Editing a minibinder against ribosomal RNA large subunit methyltransferase H

The target is ribosomal RNA large subunit methyltransferase H from Desulfobulbales, with this sequence: MHITILVPGKTKESYIREGTADFLKRLNRYTKASLVEVKMKGRAAKTGDKELEADLLLSRLPPASYLVALDPQGTSMTSEQFAATLADLENRGTRAMTFIIGGPAGLSAGVVGRADLVFSLSRMTFTHDMARLLLAEQLYRAYTINAGSGYHK

The starting design is a 67-residue minibinder: SEPTRAELRQAVAYYLRLARLMEKKGLSPEAYEKFHEQFLKIFAEFLKGEGDFDKNFKKLLEEAEKS

Here is the predicted structure of the unmutated complex.
């Protein structure tokens, strides 16, 4: 499985960026995973227009990738349910997944409509940068669950 | 009021400490979900400027340590 986390712009806070990188490094022990920070340019950068943002994000979508849109109104899962979803996709032959996180204005309806799965990390309020860290941690946990890792003492 | 950058940095540090603690202790899936959801609740309150986030995160970490 090749996992891409596709996000608009750089992760601003160094400790969020470092924490996200650490979980991705751990996740890479199980599967190929990367964070792709798409540079917001021109009017997309100045206005925060989620339609212009969507165009730039989708231009970077890997071909033939299973698309997961992160949206507070999406499907909520426990860590075990999320792990089972990933395992089922792998068993059905999915080889690439892209998790797309919006900016402060959220994802456009067009992006959400194109997604193969609309997923909610939490219905509670958190920043879009914090969502990057939370997703990296949840992906890492899902892969440890599926590996049956012995992190029990 | 909105949290400062220093307060946000501290809240994220609490998250990383909690995540590492839960992994190291090998908590059951149910216990993990409980503490993770409690963190997100405290964090949402923190973003609204509500509650004593430092006290609440410290208490959450103490509870996770005892599990």
């Amino acid at each position: 499985m090749h996992i891409t986390i596709l996000v608009p712009g750089k992760t601003k806070e160094s400790y969020i960026r470092e924490g996200t990188a650490d979980f991705l490094k751990r996740l890479n022990r199980y599967t190929k995973a990367s964070l792709v920070e798409v540079k917001m340019k021109g009017r997309a950068a100045k206005t925060g227009d989620k339609e212009l943002e969507a165009d730039l994000l989708l231009s970077r979508l890997p071909p033939a990738s299973y698309l997961v849109a992160l949206d507070p109104q999406g499907t909520s899962m426990t860590s075990e349910q999320f792990a089972a979803t990933l395992a089922d996709l792998e068993n059905r032959g999915t080889r690439a997944m892209t998790f797309i996180i919006g900016g402060p204005a959220g994802l456009s309806a067009g992006v959400v409509g194109r997604a193969d799965l609309v997923f909610s990390l939490s219905r509670m309020t958190f920043t879009h940068d914090m969502a990057r860290l939370l997703l990296a941690e949840q992906l890492y946990r899902a892969y440890t669950i599926n590996a049956g890792s012995g992190y029990h003492k | 009021s909105e949290p400062t950058r220093a307060e946000l940095r501290q809240a994220v540090a609490y998250y990383l400490r909690l995540a590492r603690l839960m992994e190291k202790k090998g908590l059951s899936p149910e216990a993990y979900e409980k503490f993770h959801e409690q963190f997100l609740k405290i964090f949402a309150e923190f973003l609204k400027g509500e509650g004593d986030f430092d006290k609440n995160f410290k208490k959450l970490l103490e509870e996770a340590e005892k599990s």

Every structure and outcome here reflects how a prediction model sees the interface, not a laboratory measurement.

Round 1 puts phenylalanine in place of both Tyr15 and Leu27 of the binder, and leucine in place of Phe39. Predicted binding is sharply reduced, and the model cannot place the variant reliably. In the starting design, Tyr15 on the first helix lies against the target's Met130, Leu133 and Leu134 and hydrogen-bonds to Glu137, while Phe39 on the second helix also meets Met130. Losing a hydroxyl and a ring there could be costly, though the new bulk at loop position 27 may contribute. The starting design remains the running best.

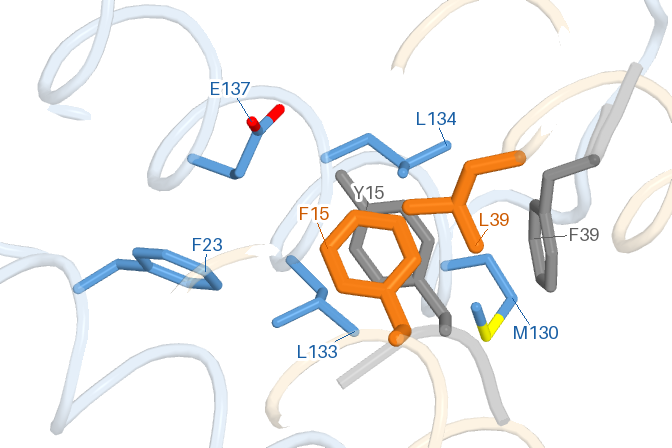
Phenylalanine in place of Tyr15 and leucine in place of Phe39, with old side chains gray, new ones orange, and target residues including Met130, Leu134 and Glu137 blue. Each close-up shows one of several predicted models, with close polar atoms joined by dashes; only those that persist from model to model count as bonds in the text.

Round 2 tries histidine in place of Arg5 and tyrosine in place of Phe43. Predicted binding is essentially unchanged. Arg5 forms a salt bridge with the target's Glu13, which the shorter, usually neutral histidine only grazes. Tyrosine keeps the ring contacts with the target's Phe126 and Met130. Either both edits matter little or they offset each other, and neither is kept.

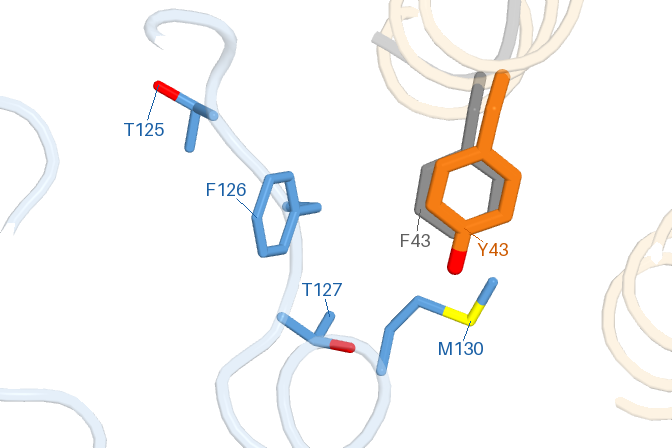
Tyrosine in place of Phe43, beside the target's Phe126 and Met130.

Round 3 combines valine in place of Leu27, histidine in place of Pro29 and tyrosine in place of Phe43. The modelled interaction gets stronger. Pro29, early in the second helix, rests against the target's Glu80. Histidine keeps that contact, reaches Ile145 and hydrogen-bonds to Arg141, which proline's side chain cannot do. Val27 just brushes the end of the target chain, and Tyr43 has the same partners as phenylalanine. His29 is the most visible gain, but it is not tested alone. All three edits enter the running best.

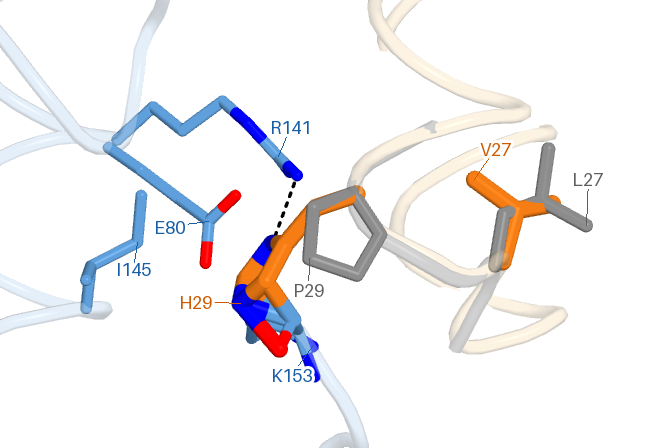
Histidine in place of Pro29 and valine in place of Leu27, with the target's Glu80, Arg141, Ile145 and Lys153.

Round 4 sets serine in place of Val27 and valine in place of Ser28, in the loop between the binder's helices. This is predicted to diminish binding greatly. Both positions only skim the target before and after, but His29 loses its hold on the target's Arg141 and Ile145, and the binder's Tyr32 leaves Ser79. The loop may matter because it positions the second helix. Both edits are dropped.

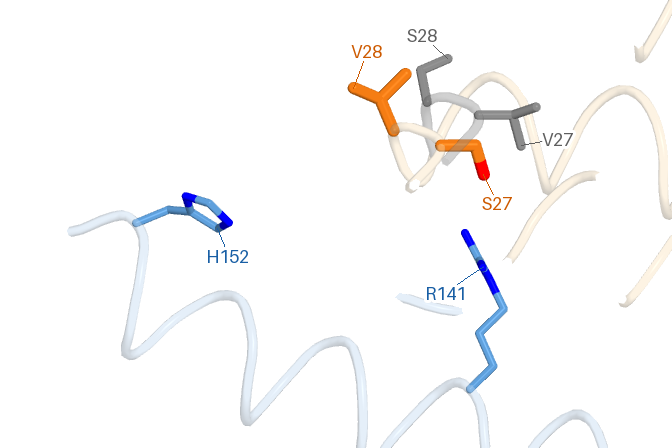
Serine in place of Val27 and valine in place of Ser28, near the target's Arg141 and His152.

In round 5, the binder receives lysine in place of Arg5, valine in place of Ala44 and phenylalanine in place of Leu47. It is far less likely to bind, by the model, which finds no dependable arrangement for the pair. In the running best, Arg5 pairs with the target's Glu13, and Ala44 and Leu47 sit by the target loop containing Thr125. Larger side chains may crowd that loop, but the cause cannot be singled out. The running best stands.

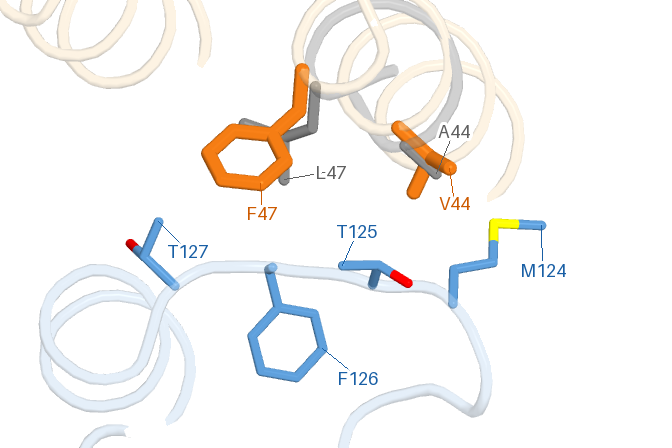
Valine in place of Ala44 and phenylalanine in place of Leu47, with the variant laid onto the earlier design's pose beside target residues Met124 to Thr127.

Round 6 tests a single edit, tryptophan in place of Tyr32 on the second helix. Predicted binding is reduced. Tyrosine hydrogen-bonds to the target's Glu137 and Gln138 and lies against Ser79 and Arg141. Tryptophan keeps Glu137 and Arg141 but gives up the others. The binder's Tyr15 also loses Glu137 and His29 loses Glu80, despite new contacts along the first helix. The larger ring appears to unsettle its neighbors, so tyrosine stays.

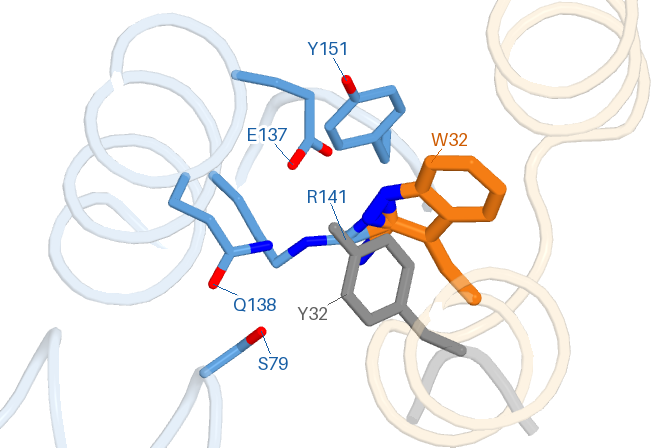
Tryptophan in place of Tyr32, among the target's Ser79, Glu137, Gln138 and Arg141.

Round 7 brings lysine in place of Arg9 and serine in place of Ala44. The pair is predicted to boost binding. Lys9 leans on the target's Tyr15, as arginine does. Ala44 hardly reaches the target, whereas serine settles against Thr125 and hydrogen-bonds to its backbone. A small hydroxyl-bearing side chain plausibly suits this exposed loop backbone, although lysine's share is unknown. Both edits are carried forward.

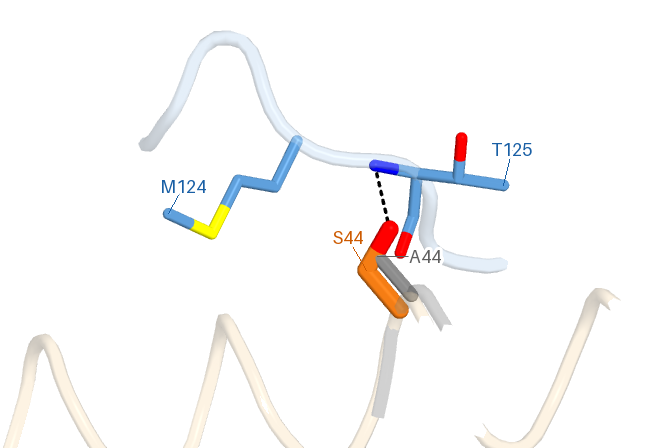
Serine in place of Ala44, next to the target's Met124 and Thr125.

Round 8 shortens one side chain on the second helix, with aspartate in place of Glu33. The design becomes more likely to bind, by the model. Both acids touch the target's Thr78 and hydrogen-bond to Ser79, including its backbone. What is new is a hydrogen bond from the binder's His36 to the target's Glu137. The shorter, less flexible aspartate may hold the helix in a better position while keeping the same partners. Asp33 joins the running best.

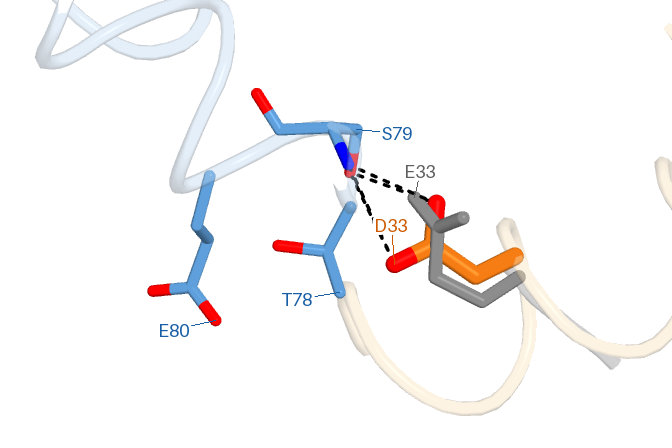
Aspartate in place of Glu33, with the target's Thr78, Ser79 and Glu80.

Round 9 introduces glutamine in place of Asp33, and leucine in place of both Phe39 and Lys48. The modelled interaction gets much weaker. Gln33 still touches the target's Thr78 but makes no hydrogen bond to Ser79. Leu39 fails to keep the contact that phenylalanine has with Met130. Leu48 moves against Thr125, which evidently does not compensate. Either loss could explain the result, and all three edits are discarded.

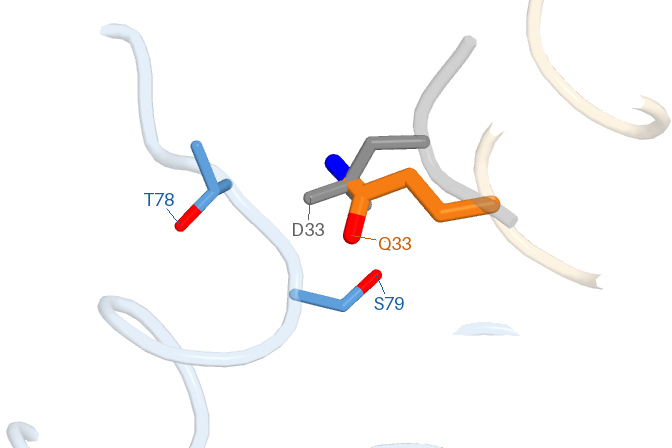
Glutamine in place of Asp33, by the target's Thr78 and Ser79.

Round 10 puts threonine in place of Ala19 on the first helix. Predicted binding holds about level. Alanine is only just within reach of the target's Phe23 and Glu137, and the larger threonine makes fuller contact with Glu137. Meanwhile, the binder's Leu16 slips off the target's Leu133, so gain and loss may cancel. The running best does not change.

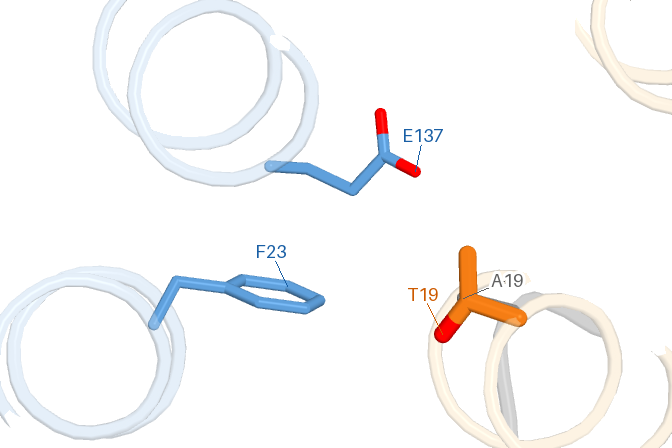
Threonine in place of Ala19, near the target's Phe23 and Glu137.

With aspartate in place of Glu30, round 11 leaves the modelled interaction much as it was. This residue on the binder's second helix sits near the target's Glu80. Shortening it leaves negative charge facing negative charge, which may be why little changes. Glu30 is retained.

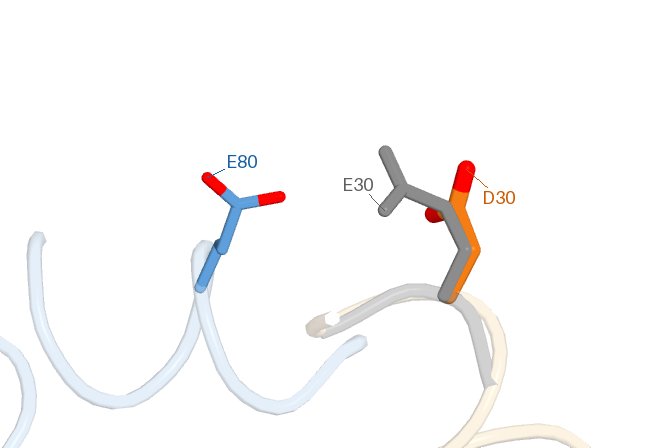
Aspartate in place of Glu30, near the target's Glu80.

Round 12 uses phenylalanine in place of both Lys9 and Tyr43. Predicted binding falls steeply. Phe9 still meets the target's Tyr15, and Phe43 still meets Phe126 and Met130, so the direct contacts do not explain the drop. Elsewhere, the binder's His36 loses its hydrogen bond to the target's Glu137, suggesting some shift in the fit. Neither edit is kept.

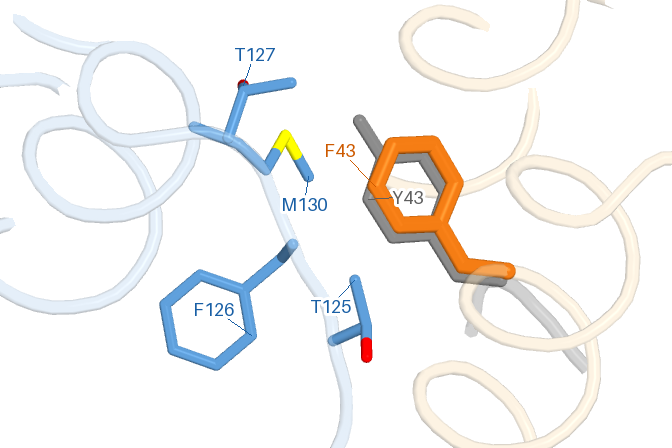
Phenylalanine in place of Tyr43, with the target's Phe126, Thr127 and Met130.

Round 13 has aspartate in place of Leu16, glutamine in place of Glu30 and proline in place of Tyr32. By the model, the variant is much less likely to bind, and its position on the target is uncertain. Aspartate brings a charge where leucine fits against the target's hydrophobic Phe23 and Leu133. Proline removes the hydrogen bonds to Glu137 and Gln138 and tends to disrupt a helix. Either could mask any benefit of removing the charge near the target's Glu80. The edits are set aside.

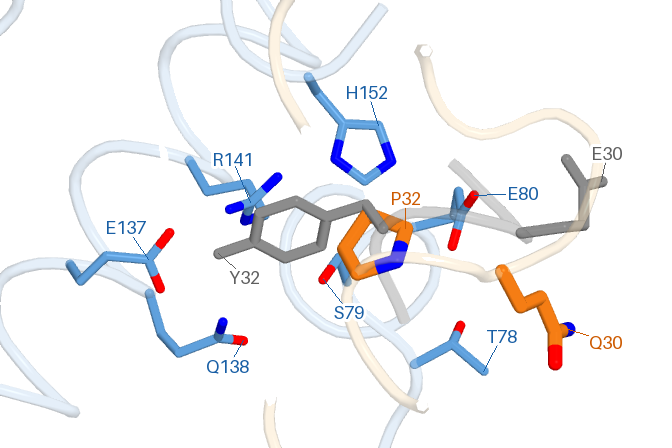
Proline in place of Tyr32 and glutamine in place of Glu30, with target residues including Ser79, Glu80, Glu137 and Arg141.

Round 14 places arginine in place of Lys41 on the second helix, with no real change in predicted binding. Both side chains lie along the target's Met124. Each has a long carbon stem suited to methionine, and arginine's larger charged tip finds no new partner. Lys41 stays.

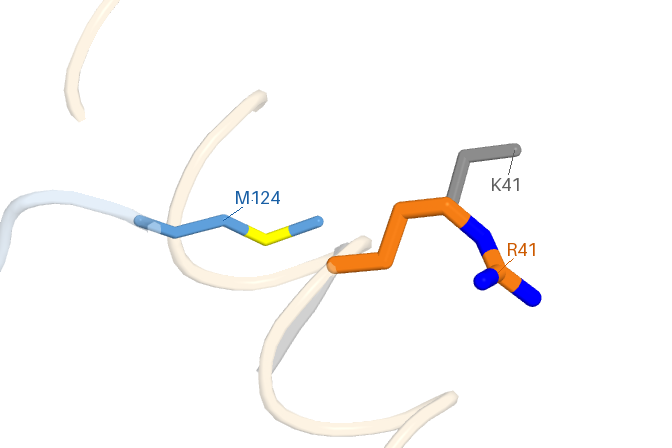
Arginine in place of Lys41, against the target's Met124.

Round 15 pairs tryptophan in place of Glu37 with leucine in place of Lys48. The variant is about as likely to bind as the running best, by the model. Trp37 turns a glancing contact with the target's Met124 into a fuller one, while Leu48 has no lasting partner. The binder's His36 again loses the target's Glu137, so that loss need not bring a large drop. The extra hydrophobic surface yields no net gain and is not kept.

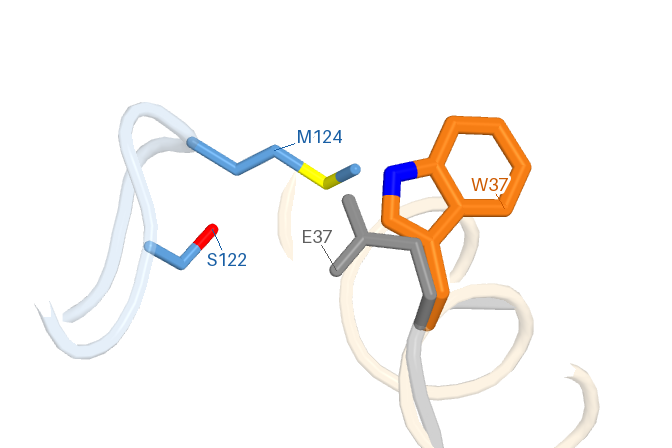
Tryptophan in place of Glu37, by the target's Ser122 and Met124.

Round 16 tries glutamine in place of Arg20 and arginine in place of Lys48. Predicted binding is about the same. Glutamine removes a positive charge from the vicinity of the target's Arg26, but neither new side chain makes a stable contact. The apparent repulsion may cost little, perhaps because long, flexible side chains can turn away from each other. The running best is unchanged.

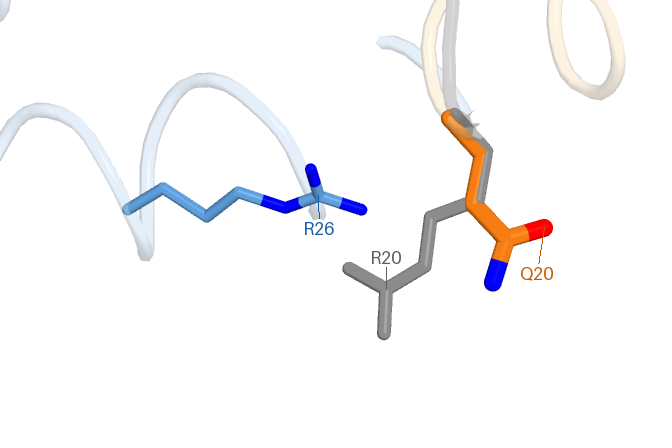
Glutamine in place of Arg20, near the target's Arg26.

Round 17 joins histidine in place of Leu8 with threonine in place of Ala19. Predicted binding is improved. Leu8, on the first helix, scarcely reaches the target's Tyr15, whereas histidine both rests against it and hydrogen-bonds to it. The binder's Arg5 also draws against the target's Glu13 and Tyr15, and Thr19 meets Glu137 as before. Since threonine alone makes little difference in round 10, His8 is the likelier source of the gain, though the two may cooperate. Both enter the running best.

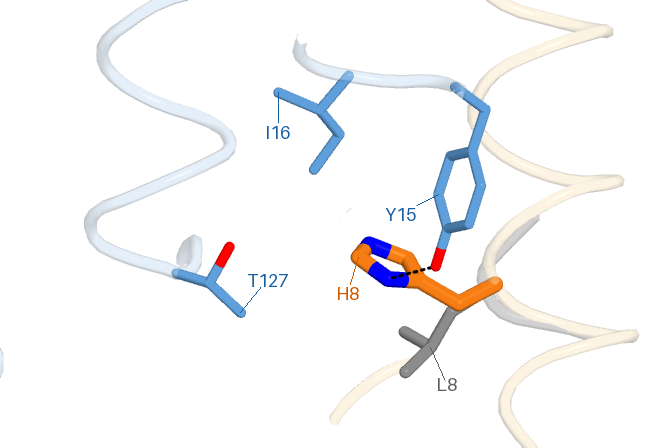
Histidine in place of Leu8, with the target's Tyr15, Ile16 and Thr127.

Round 18 puts asparagine in place of Asp33 and phenylalanine in place of Tyr43. The modelled interaction gets weaker. Asn33 hydrogen-bonds to the target's Ser79 and Glu80, but loses aspartate's bond to the Ser79 backbone and its contact with Thr78. Phe43 keeps its partners, yet the binder's Phe39 leaves the target's Met130 and Ser44 loses its bond to Thr125. New contacts, including a salt bridge from the binder's Arg20 to the target's Asp22, do not make up for this. The blame cannot be divided, and both edits are dropped.

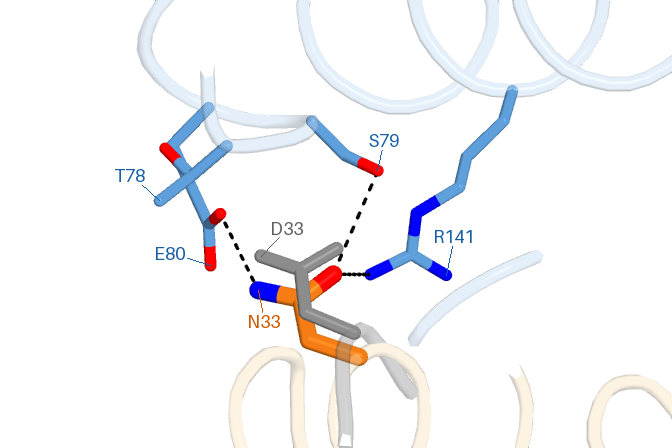
Asparagine in place of Asp33, among the target's Thr78, Ser79, Glu80 and Arg141.

The best design overall comes from round 17 and carries His8, Lys9, Thr19, Val27, His29, Asp33, Tyr43 and Ser44. The model is confident in its interface and finds it far more likely to bind than the starting design. Its sequence is: SEPTRAEHKQAVAYYLRLTRLMEKKGVSHEAYDKFHEQFLKIYSEFLKGEGDFDKNFKKLLEEAEKS

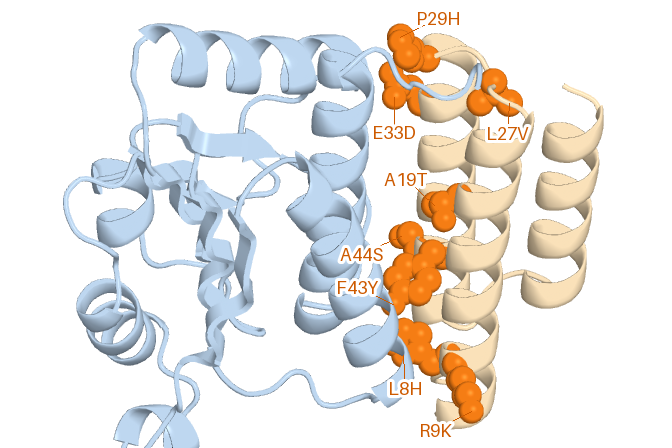
The whole final complex, with the target pale blue, the binder pale orange and the side chains that differ from the start as orange spheres.

For this target, the predictions favor a hydrophobic center surrounded by well-placed hydrogen bonds. The binder's Tyr15, Leu16, Phe39, Leu40 and Tyr43 cover the target's Phe23, Phe126, Met130, Leu133 and Leu134. Variants with leucine at 39 or aspartate at 16 fare badly in the model, as do those returning Tyr43 to phenylalanine, though always alongside other edits. Near the target's Glu137, the favored side chains are rings that also hydrogen-bond: the binder's Tyr15, Tyr32 and His36.

Around that center, the clearest preference is for a short acid at binder position 33, facing the target's Ser79. With less certainty, the predictions favor histidine at 8 for the target's Tyr15, histidine at 29 for Arg141, and serine at 44 for the Thr125 backbone. The binder's Arg5 and Glu23 supply salt bridges to the target's Glu13 and Arg26.

The predictions argue against tryptophan at binder position 32 and, more tentatively, against amides at 33, added bulk at 44 and 47, and the serine and valine pairing at loop positions 27 and 28. The edits tried at 20, 30, 37, 41 and 48 bring no predicted gain, so an extra contact or the removal of a like charge is best judged by what happens across the whole interface.